The target was the ImmA/IrrE family metallo-endopeptidase from Thomasclavelia ramosa.

Target sequence: MEVDELLKMNFEDFCRFNNIIISFDDILPTKIKGMCVHNDEYYEIILNSKQAINIQKEALLHELVHVLKDHFSHDCKLTPEECDKEVDKIIDKFKFEIASCFDLSMF

Starting minibinder sequence: QSLLKLLARLLKKSPKKVIYVYIYGKGRFRIRSKSSSSSSSTTITTDDGVVVVIEPGDEYYSIEELLKLD

The predicted pose of the binder on its target:
Amino acid sequence: MEVDELLKMNFEDFCRFNNIIISFDDILPTKIKGMCVHNDEYYEIILNSKQAINIQKEALLHELVHVLKDHFSHDCKLTPEECDKEVDKIIDKFKFEIASCFDLSMF
Amino acid sequence: QSLLKLLARLLKKSPKKVIYVYIYGKGRFRIRSKSSSSSSSTTITTDDGVVVVIEPGDEYYSIEELLKLD
Repeated sequence: MEVDELLKMNFEDFCRFNNIIISFDDILPTKIKGMCVHNDEYYEIILNSKQAINIQKEALLHELVHVLKDHFSHDCKLTPEECDKEVDKIIDKFKFEIASCFDLSMF
Repeated sequence: QSLLKLLARLLKKSPKKVIYVYIYGKGRFRIRSKSSSSSSSTTITTDDGVVVVIEPGDEYYSIEELLKLD
């Protein structure tokens, strides 16, 4: 799974194809912007709806890249810090393309 | 406590009663139902009696610190 594939697809179709569900939660602590959960069947990205929309989009993108780079795999040898650095590099590389992709009605 | 309630709900939905979690900017965690002993895991019971076991993992913050967030 690559970020280029995200840019080629309708986002709802992309999520369906990759077994990704996006939900919103309004009881999370304010210091938690979002999270991603894998249960061996699908991924659920949970966004803190108390955050500003741009922060929710930032969290969505961050967690989505974890899924695309397979950071949940038991074969993943990266520390969480190393995984987050990889995410940051990818987001920086594609920031303009991804920003246009996240003009989503779901927000 | 609100994070704990969410984690417990997500764990209840899991077919294998195990979830793998990234919390943005905080860490990566493996969370399961109580089923077998683990020497270094953290066990937490919610107010409604759900028992959650949080495995030691690769995290920036301890799960105990995260559960204290308001």

Every structure and effect reported here came from computational prediction, not measurement.

Round 1 made the binder substitutions Y22->W/D58->N. Y22 paired its backbone with target C36 and lay against H66, H71 and F72, while D58 touched target P80. The pair was predicted to be neutral for binding, so the starting sequence remained the working design. W22 additionally reached target P80 and C83, but N58 only grazed P80 and binder L69 lost contacts, perhaps cancelling any gain.

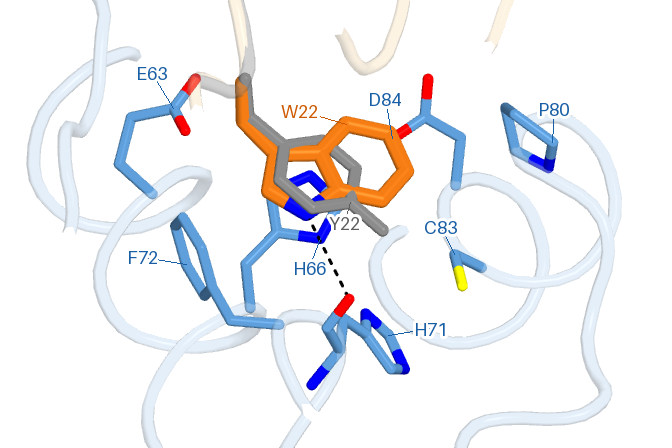
Y22->W near target H66, H71 and F72, with the old side chain gray, the new one orange and target residues blue. These views use one predicted model apiece and draw its polar contacts as dashes; some don't hold up in repeat predictions, and the text doesn't count them.

Round 2 tried S2->W/R9->I/Y20->F/R28->I. S2 and R28 hydrogen-bonded to the target backbone at I27 and L78, R9 formed a salt bridge with target D25, and Y20 paired with target H38. The predicted effect on binding, against the working design, was a large reduction. No reliable pose emerged. Losing several polar anchors together may have been responsible.

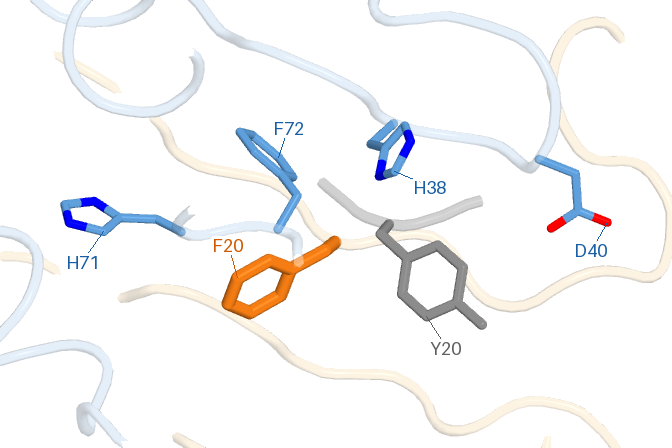
Y20->F beside target H38, H71 and F72.

In round 3, R28->A/D70->G replaced the arginine bonded to target L78 and an aspartate that brushed target P29 and T30. This form was predicted to grip less tightly than the working design. A28 still touched P80 but could not make the hydrogen bond, and binder Y60 lost its bond to target D84. The long arginine may have steadied this region, though its substitution was not tested alone.

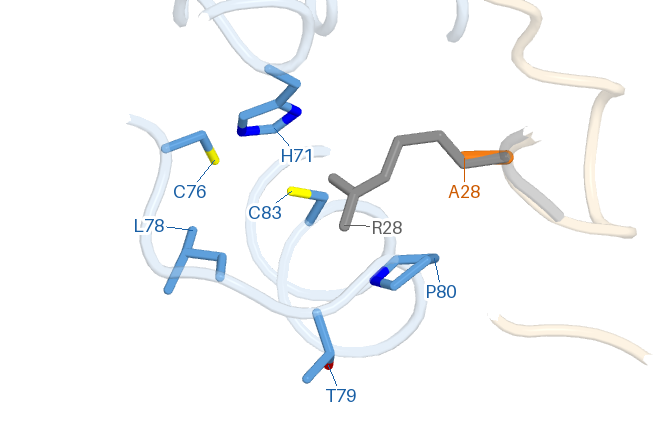
R28->A near target L78, T79 and P80.

Round 4 combined K13->R/P15->K/K16->S/Y22->D. On the target, K13 formed a salt bridge with E44, P15 touched E41, K16 grazed D40, and Y22 lay against H66, H71 and F72. Predicted affinity stayed level with the working design. R13 kept the bridge and bonded to target Y42, and K15 added a bridge to E41. These gains may have offset placing D22 near the like charges of target E63 and D84.

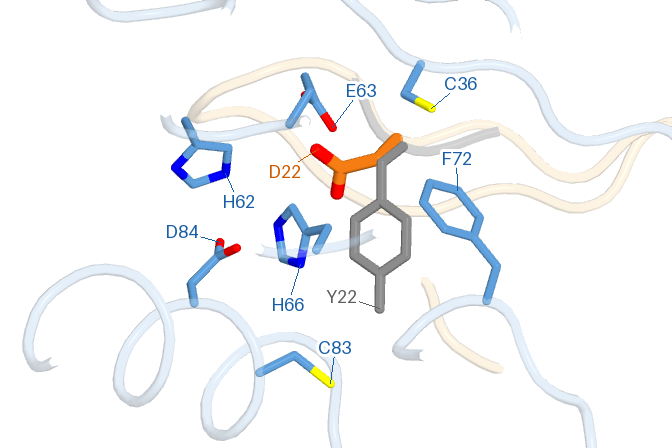
Y22->D among target E63, F72 and D84.

Round 5 introduced K16->Y/V18->Y/Y22->L/I23->Y. K16 and V18 had only glancing contacts, Y22 paired with target C36, and I23 rested on target I32. Relative to the working design, the set was predicted to be highly detrimental to binding. The complex could not be modelled with confidence. A tyrosine at 23 might have crowded the paired strands, but the cause was not isolated.

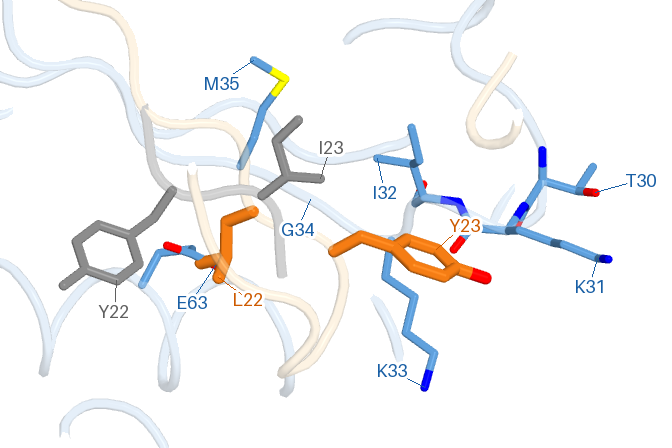
Y22->L/I23->Y laid onto the earlier design's pose, near target I32, G34 and M35.

Round 6 tested S2->A/L10->D/Y20->F/Y24->R. S2 bonded to target I27, L10 covered target V37 and I46, Y20 paired with target H38, and Y24 sat among target K33, E58, A59 and H62. The computed effect was a steep drop in binding from the working design, with no dependable pose. Charges at 10 and 24 plausibly suited poorly the sites that a leucine and an aromatic ring had filled.

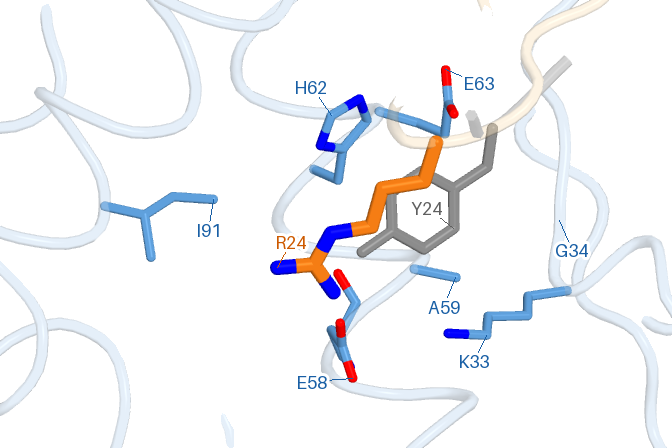
Y24->R laid onto the earlier design's pose, among target K33, E58, A59 and H62.

Round 7 made K13->R/Y22->E/Y24->F/Y60->K. On the target, K13 bridged to E44, Y22 contacted H66, H71 and F72, Y24 hydrogen-bonded to E58, and Y60 lay on P80, E81 and D84. This form was expected to hold about as tightly as the working design. R13 lost the bridge, but E22 bonded to target H62 and H66, and K60 formed a salt bridge with D84. F24 kept the ring's packing without the E58 bond, suggesting that the hydroxyl was dispensable.

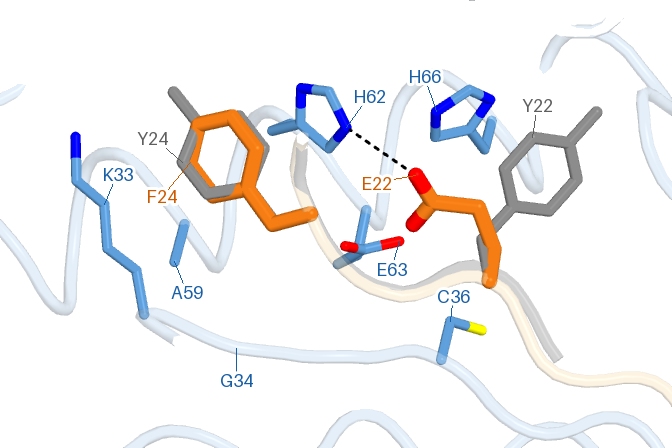
Y22->E/Y24->F near target K33, A59, H62 and H66.

In round 8, V21->G/D70->S changed a strand valine resting on target V37 and the terminal aspartate that skimmed target P29 and T30. Predicted affinity fell below that of the working design. G21 made only faint contacts, and binder L6 and D58 lost some of theirs. Glycine probably removed useful nonpolar surface and loosened the strand, although D70->S may have contributed.

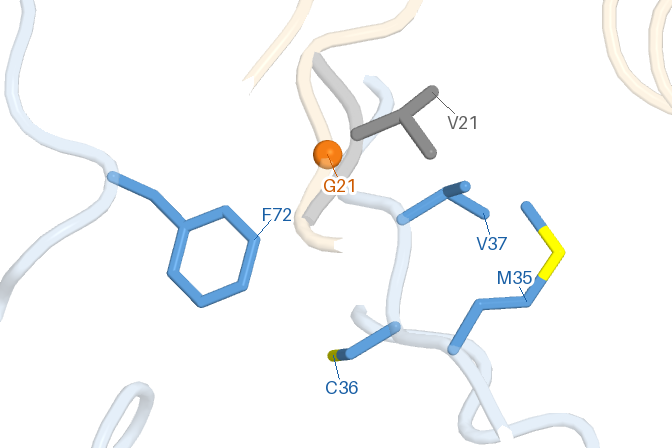
V21->G beside target C36, V37 and F72.

Round 9 tried L10->V/Y20->L. L10 touched target V37 and I46, while Y20 engaged the target through backbone pairing with H38. The substitutions were predicted to leave binding much as in the working design. L20 kept the pairing and added contact with target F72, whereas the shorter V10 no longer reached I46. The nonpolar gain and loss may have balanced.

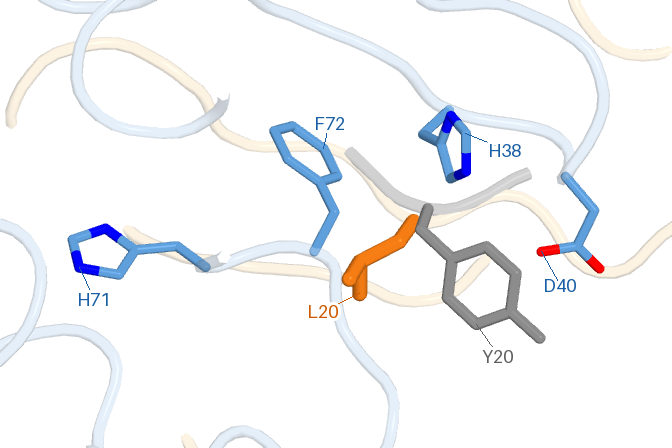
Y20->L near target H38 and F72.

Round 10 tested S2->Y/Y20->L, replacing the serine bonded to the target's I27 backbone and the tyrosine paired with target H38. The modelled effect on binding, against the working design, was neutral. Y2 lay against I27 without the hydrogen bond, and L20 again met target F72. Either both substitutions mattered little or they offset each other.

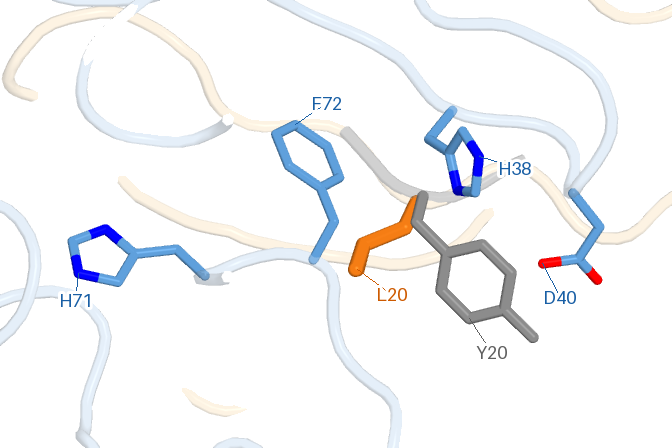
Y20->L alongside target H38, H71 and F72.

Round 11 combined K16->S/I19->M/Y20->L/K26->F. On the target, K16 and K26 scarcely reached D40 and K31, I19 touched V37 and N39, and Y20 paired with H38. This form was predicted to grip more tightly, and it became the working design with all four substitutions. S16 hydrogen-bonded to D40, M19 kept V37, L20 met F72, and F26 settled against K31 and I32. Binder I23 also gained target M35. The added nonpolar contact around F26 was a plausible cause, especially as K16->S and Y20->L had appeared in neutral rounds, but no substitution was isolated.

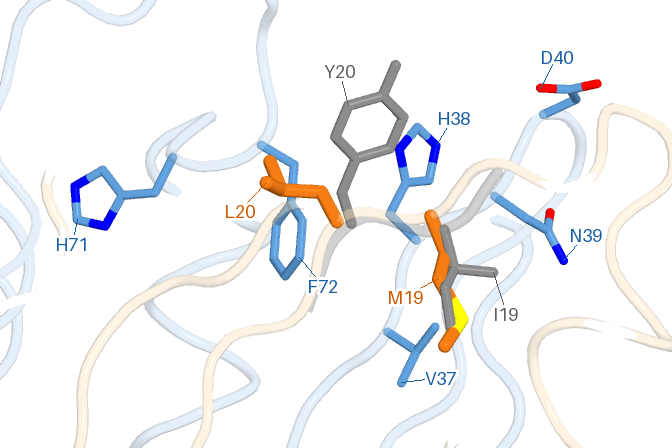
Y20->L/I19->M near target V37, H38, N39 and F72.

Round 12 introduced S2->D/L7->H/S14->A/L20->Y. S2 bonded to target I27, L7 and S14 brushed target M35 and N39, and L20 contacted target H38 and F72. Predicted affinity dropped far below that of the new working design, and no trustworthy pose was found. Since earlier designs had accommodated Y20, the other substitutions were the likelier culprits, perhaps by disturbing the binder's first helix.

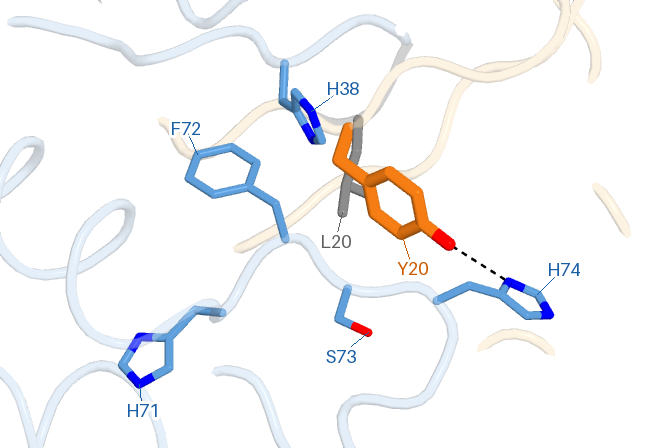
L20->Y near target H38, F72 and H74.

Round 13 made Y24->K/Y60->K. Y24 filled the site between target K33, E58, A59 and H62, and Y60 lay on target P80 and E81 while bonding to D84. The pair was predicted to be detrimental to binding relative to the working design. K24 retained only H62, and K60 had no lasting contact. Because round 7 had tolerated K60 alongside F24, losing the ring at 24 seemed the more probable cause.

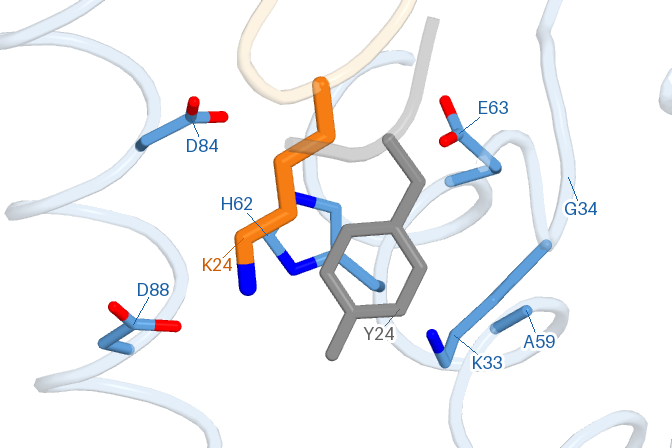
Y24->K among target K33, A59, H62 and E63.

Round 14 tried L6->E/Y22->K. L6 sat against target L28, M35 and I46, and Y22 against target H66, H71 and F72. The predicted effect was a reduction in binding from the working design. K22 preserved most of the tyrosine's contacts, but E6 lost I46 and approached the negative charge of target D25. Binder Y24 also lost target E58. An acid on a nonpolar patch beside another acid offered the simplest explanation.

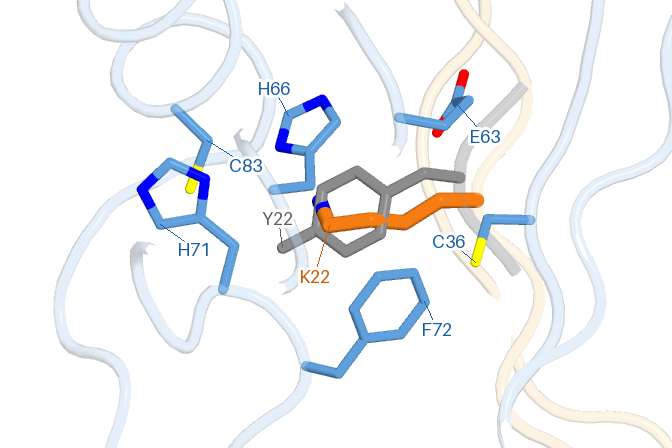
Y22->K near target H66, H71 and F72.

Round 15 tested L20->W/Y22->F/R28->Q/D58->E. On the target, L20 and Y22 both touched F72, R28 bonded to L78, and D58 rested on P80. This form was predicted to grip far less tightly than the working design. W20 and F22 kept their strand pairing and packing, but the side-chain hydrogen bonds to target H71 and L78 vanished, and E58 of the binder left P80. The loss at 28 echoed round 3, though the contacts did not fully explain so large a drop.

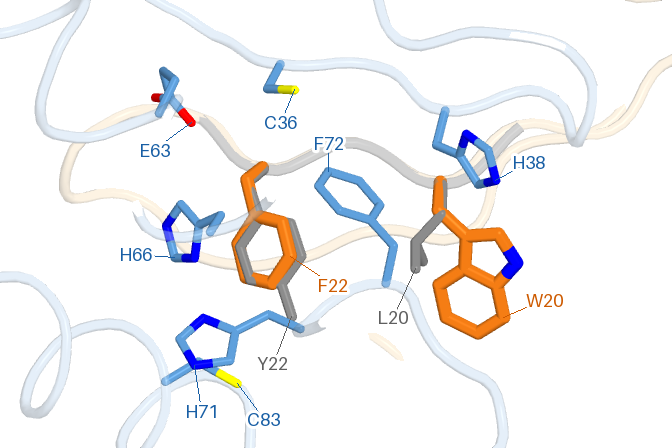
Y22->F/L20->W near target H38, H66, H71 and F72.

Round 16 combined S2->M/L20->Y/V21->H/D58->F. The original residues contacted the target at I27, at H38 and F72, at V37, and at P80, respectively. Computed affinity was far lower than for the working design, with no credible pose. A larger, polar histidine may have fitted badly where V21 met V37, but any of the four could have contributed.

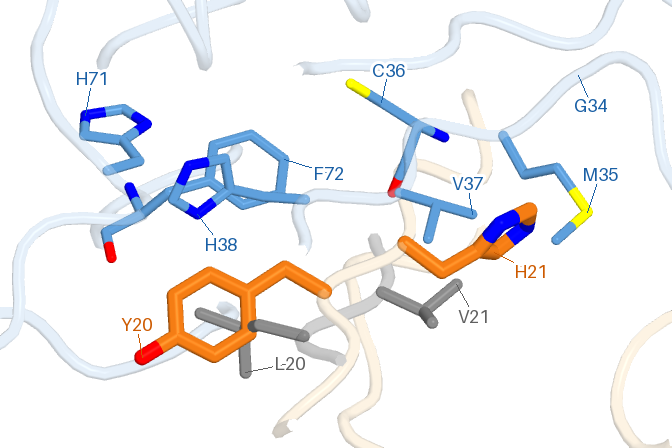
V21->H/L20->Y laid onto the earlier design's pose, near target V37, H38 and F72.

Round 17 made M19->H/E59->L. M19 lay on target V37, and E59 only skimmed target P80. The pair was predicted to be beneficial for binding, and both substitutions entered the working design. H19 touched both V37 and N39, binder S14 and K17 also engaged N39, and L59 had no stable target contact. Histidine may have suited this boundary between nonpolar and polar surface, though an indirect effect of L59 could not be excluded.

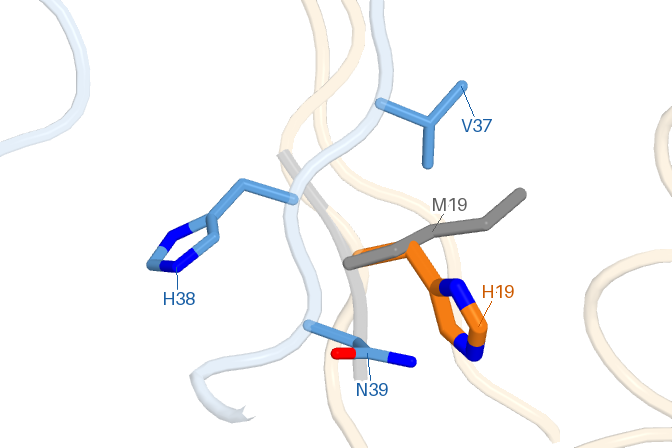
M19->H beside target V37, H38 and N39.

The round 17 design was the best overall and was predicted to bind far better than the start, with a confidently modelled interface. It carried K16->S/I19->H/Y20->L/K26->F/E59->L.

Final sequence: QSLLKLLARLLKKSPSKVHLVYIYGFGRFRIRSKSSSSSSSTTITTDDGVVVVIEPGDLYYSIEELLKLD

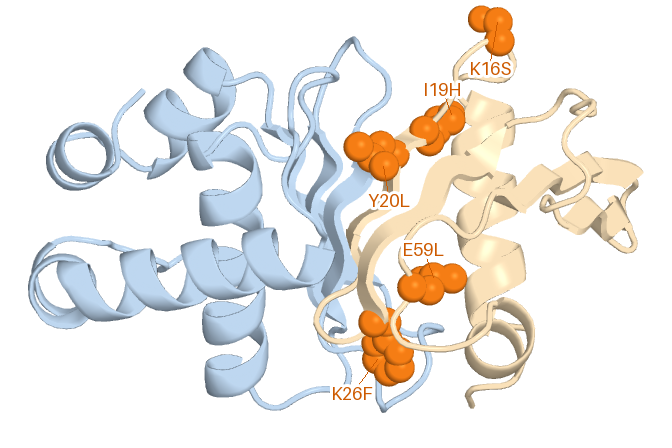
The final complex, with the target pale blue, the binder pale orange and side chains that differ from the start as orange spheres.

The predictions favored a binder whose residues 20, 22 and 24 paired their backbones with target H38, C36 and G34. Around that strand, they favored nonpolar side chains at binder 6, 10, 21 and 23 to cover target L28, I32, M35, V37 and I46, and an aromatic ring at 24 against target A59 and H62. The improved designs added phenylalanine at 26 against target K31 and I32, leucine at 20 against F72, serine at 16 near D40, and then histidine at 19 beside N39, each as part of a combination. Arginine at 28, reaching the target backbone near L78, appeared worth keeping. Position 22 tolerated tryptophan or an acid in some combinations, but no replacement improved on tyrosine.

The predictions argued against acids at binder 6 or 10, basic residues at 24, glycine or histidine at 21, and shorter, uncharged side chains at 28. Each of these warnings rested on variants with several substitutions.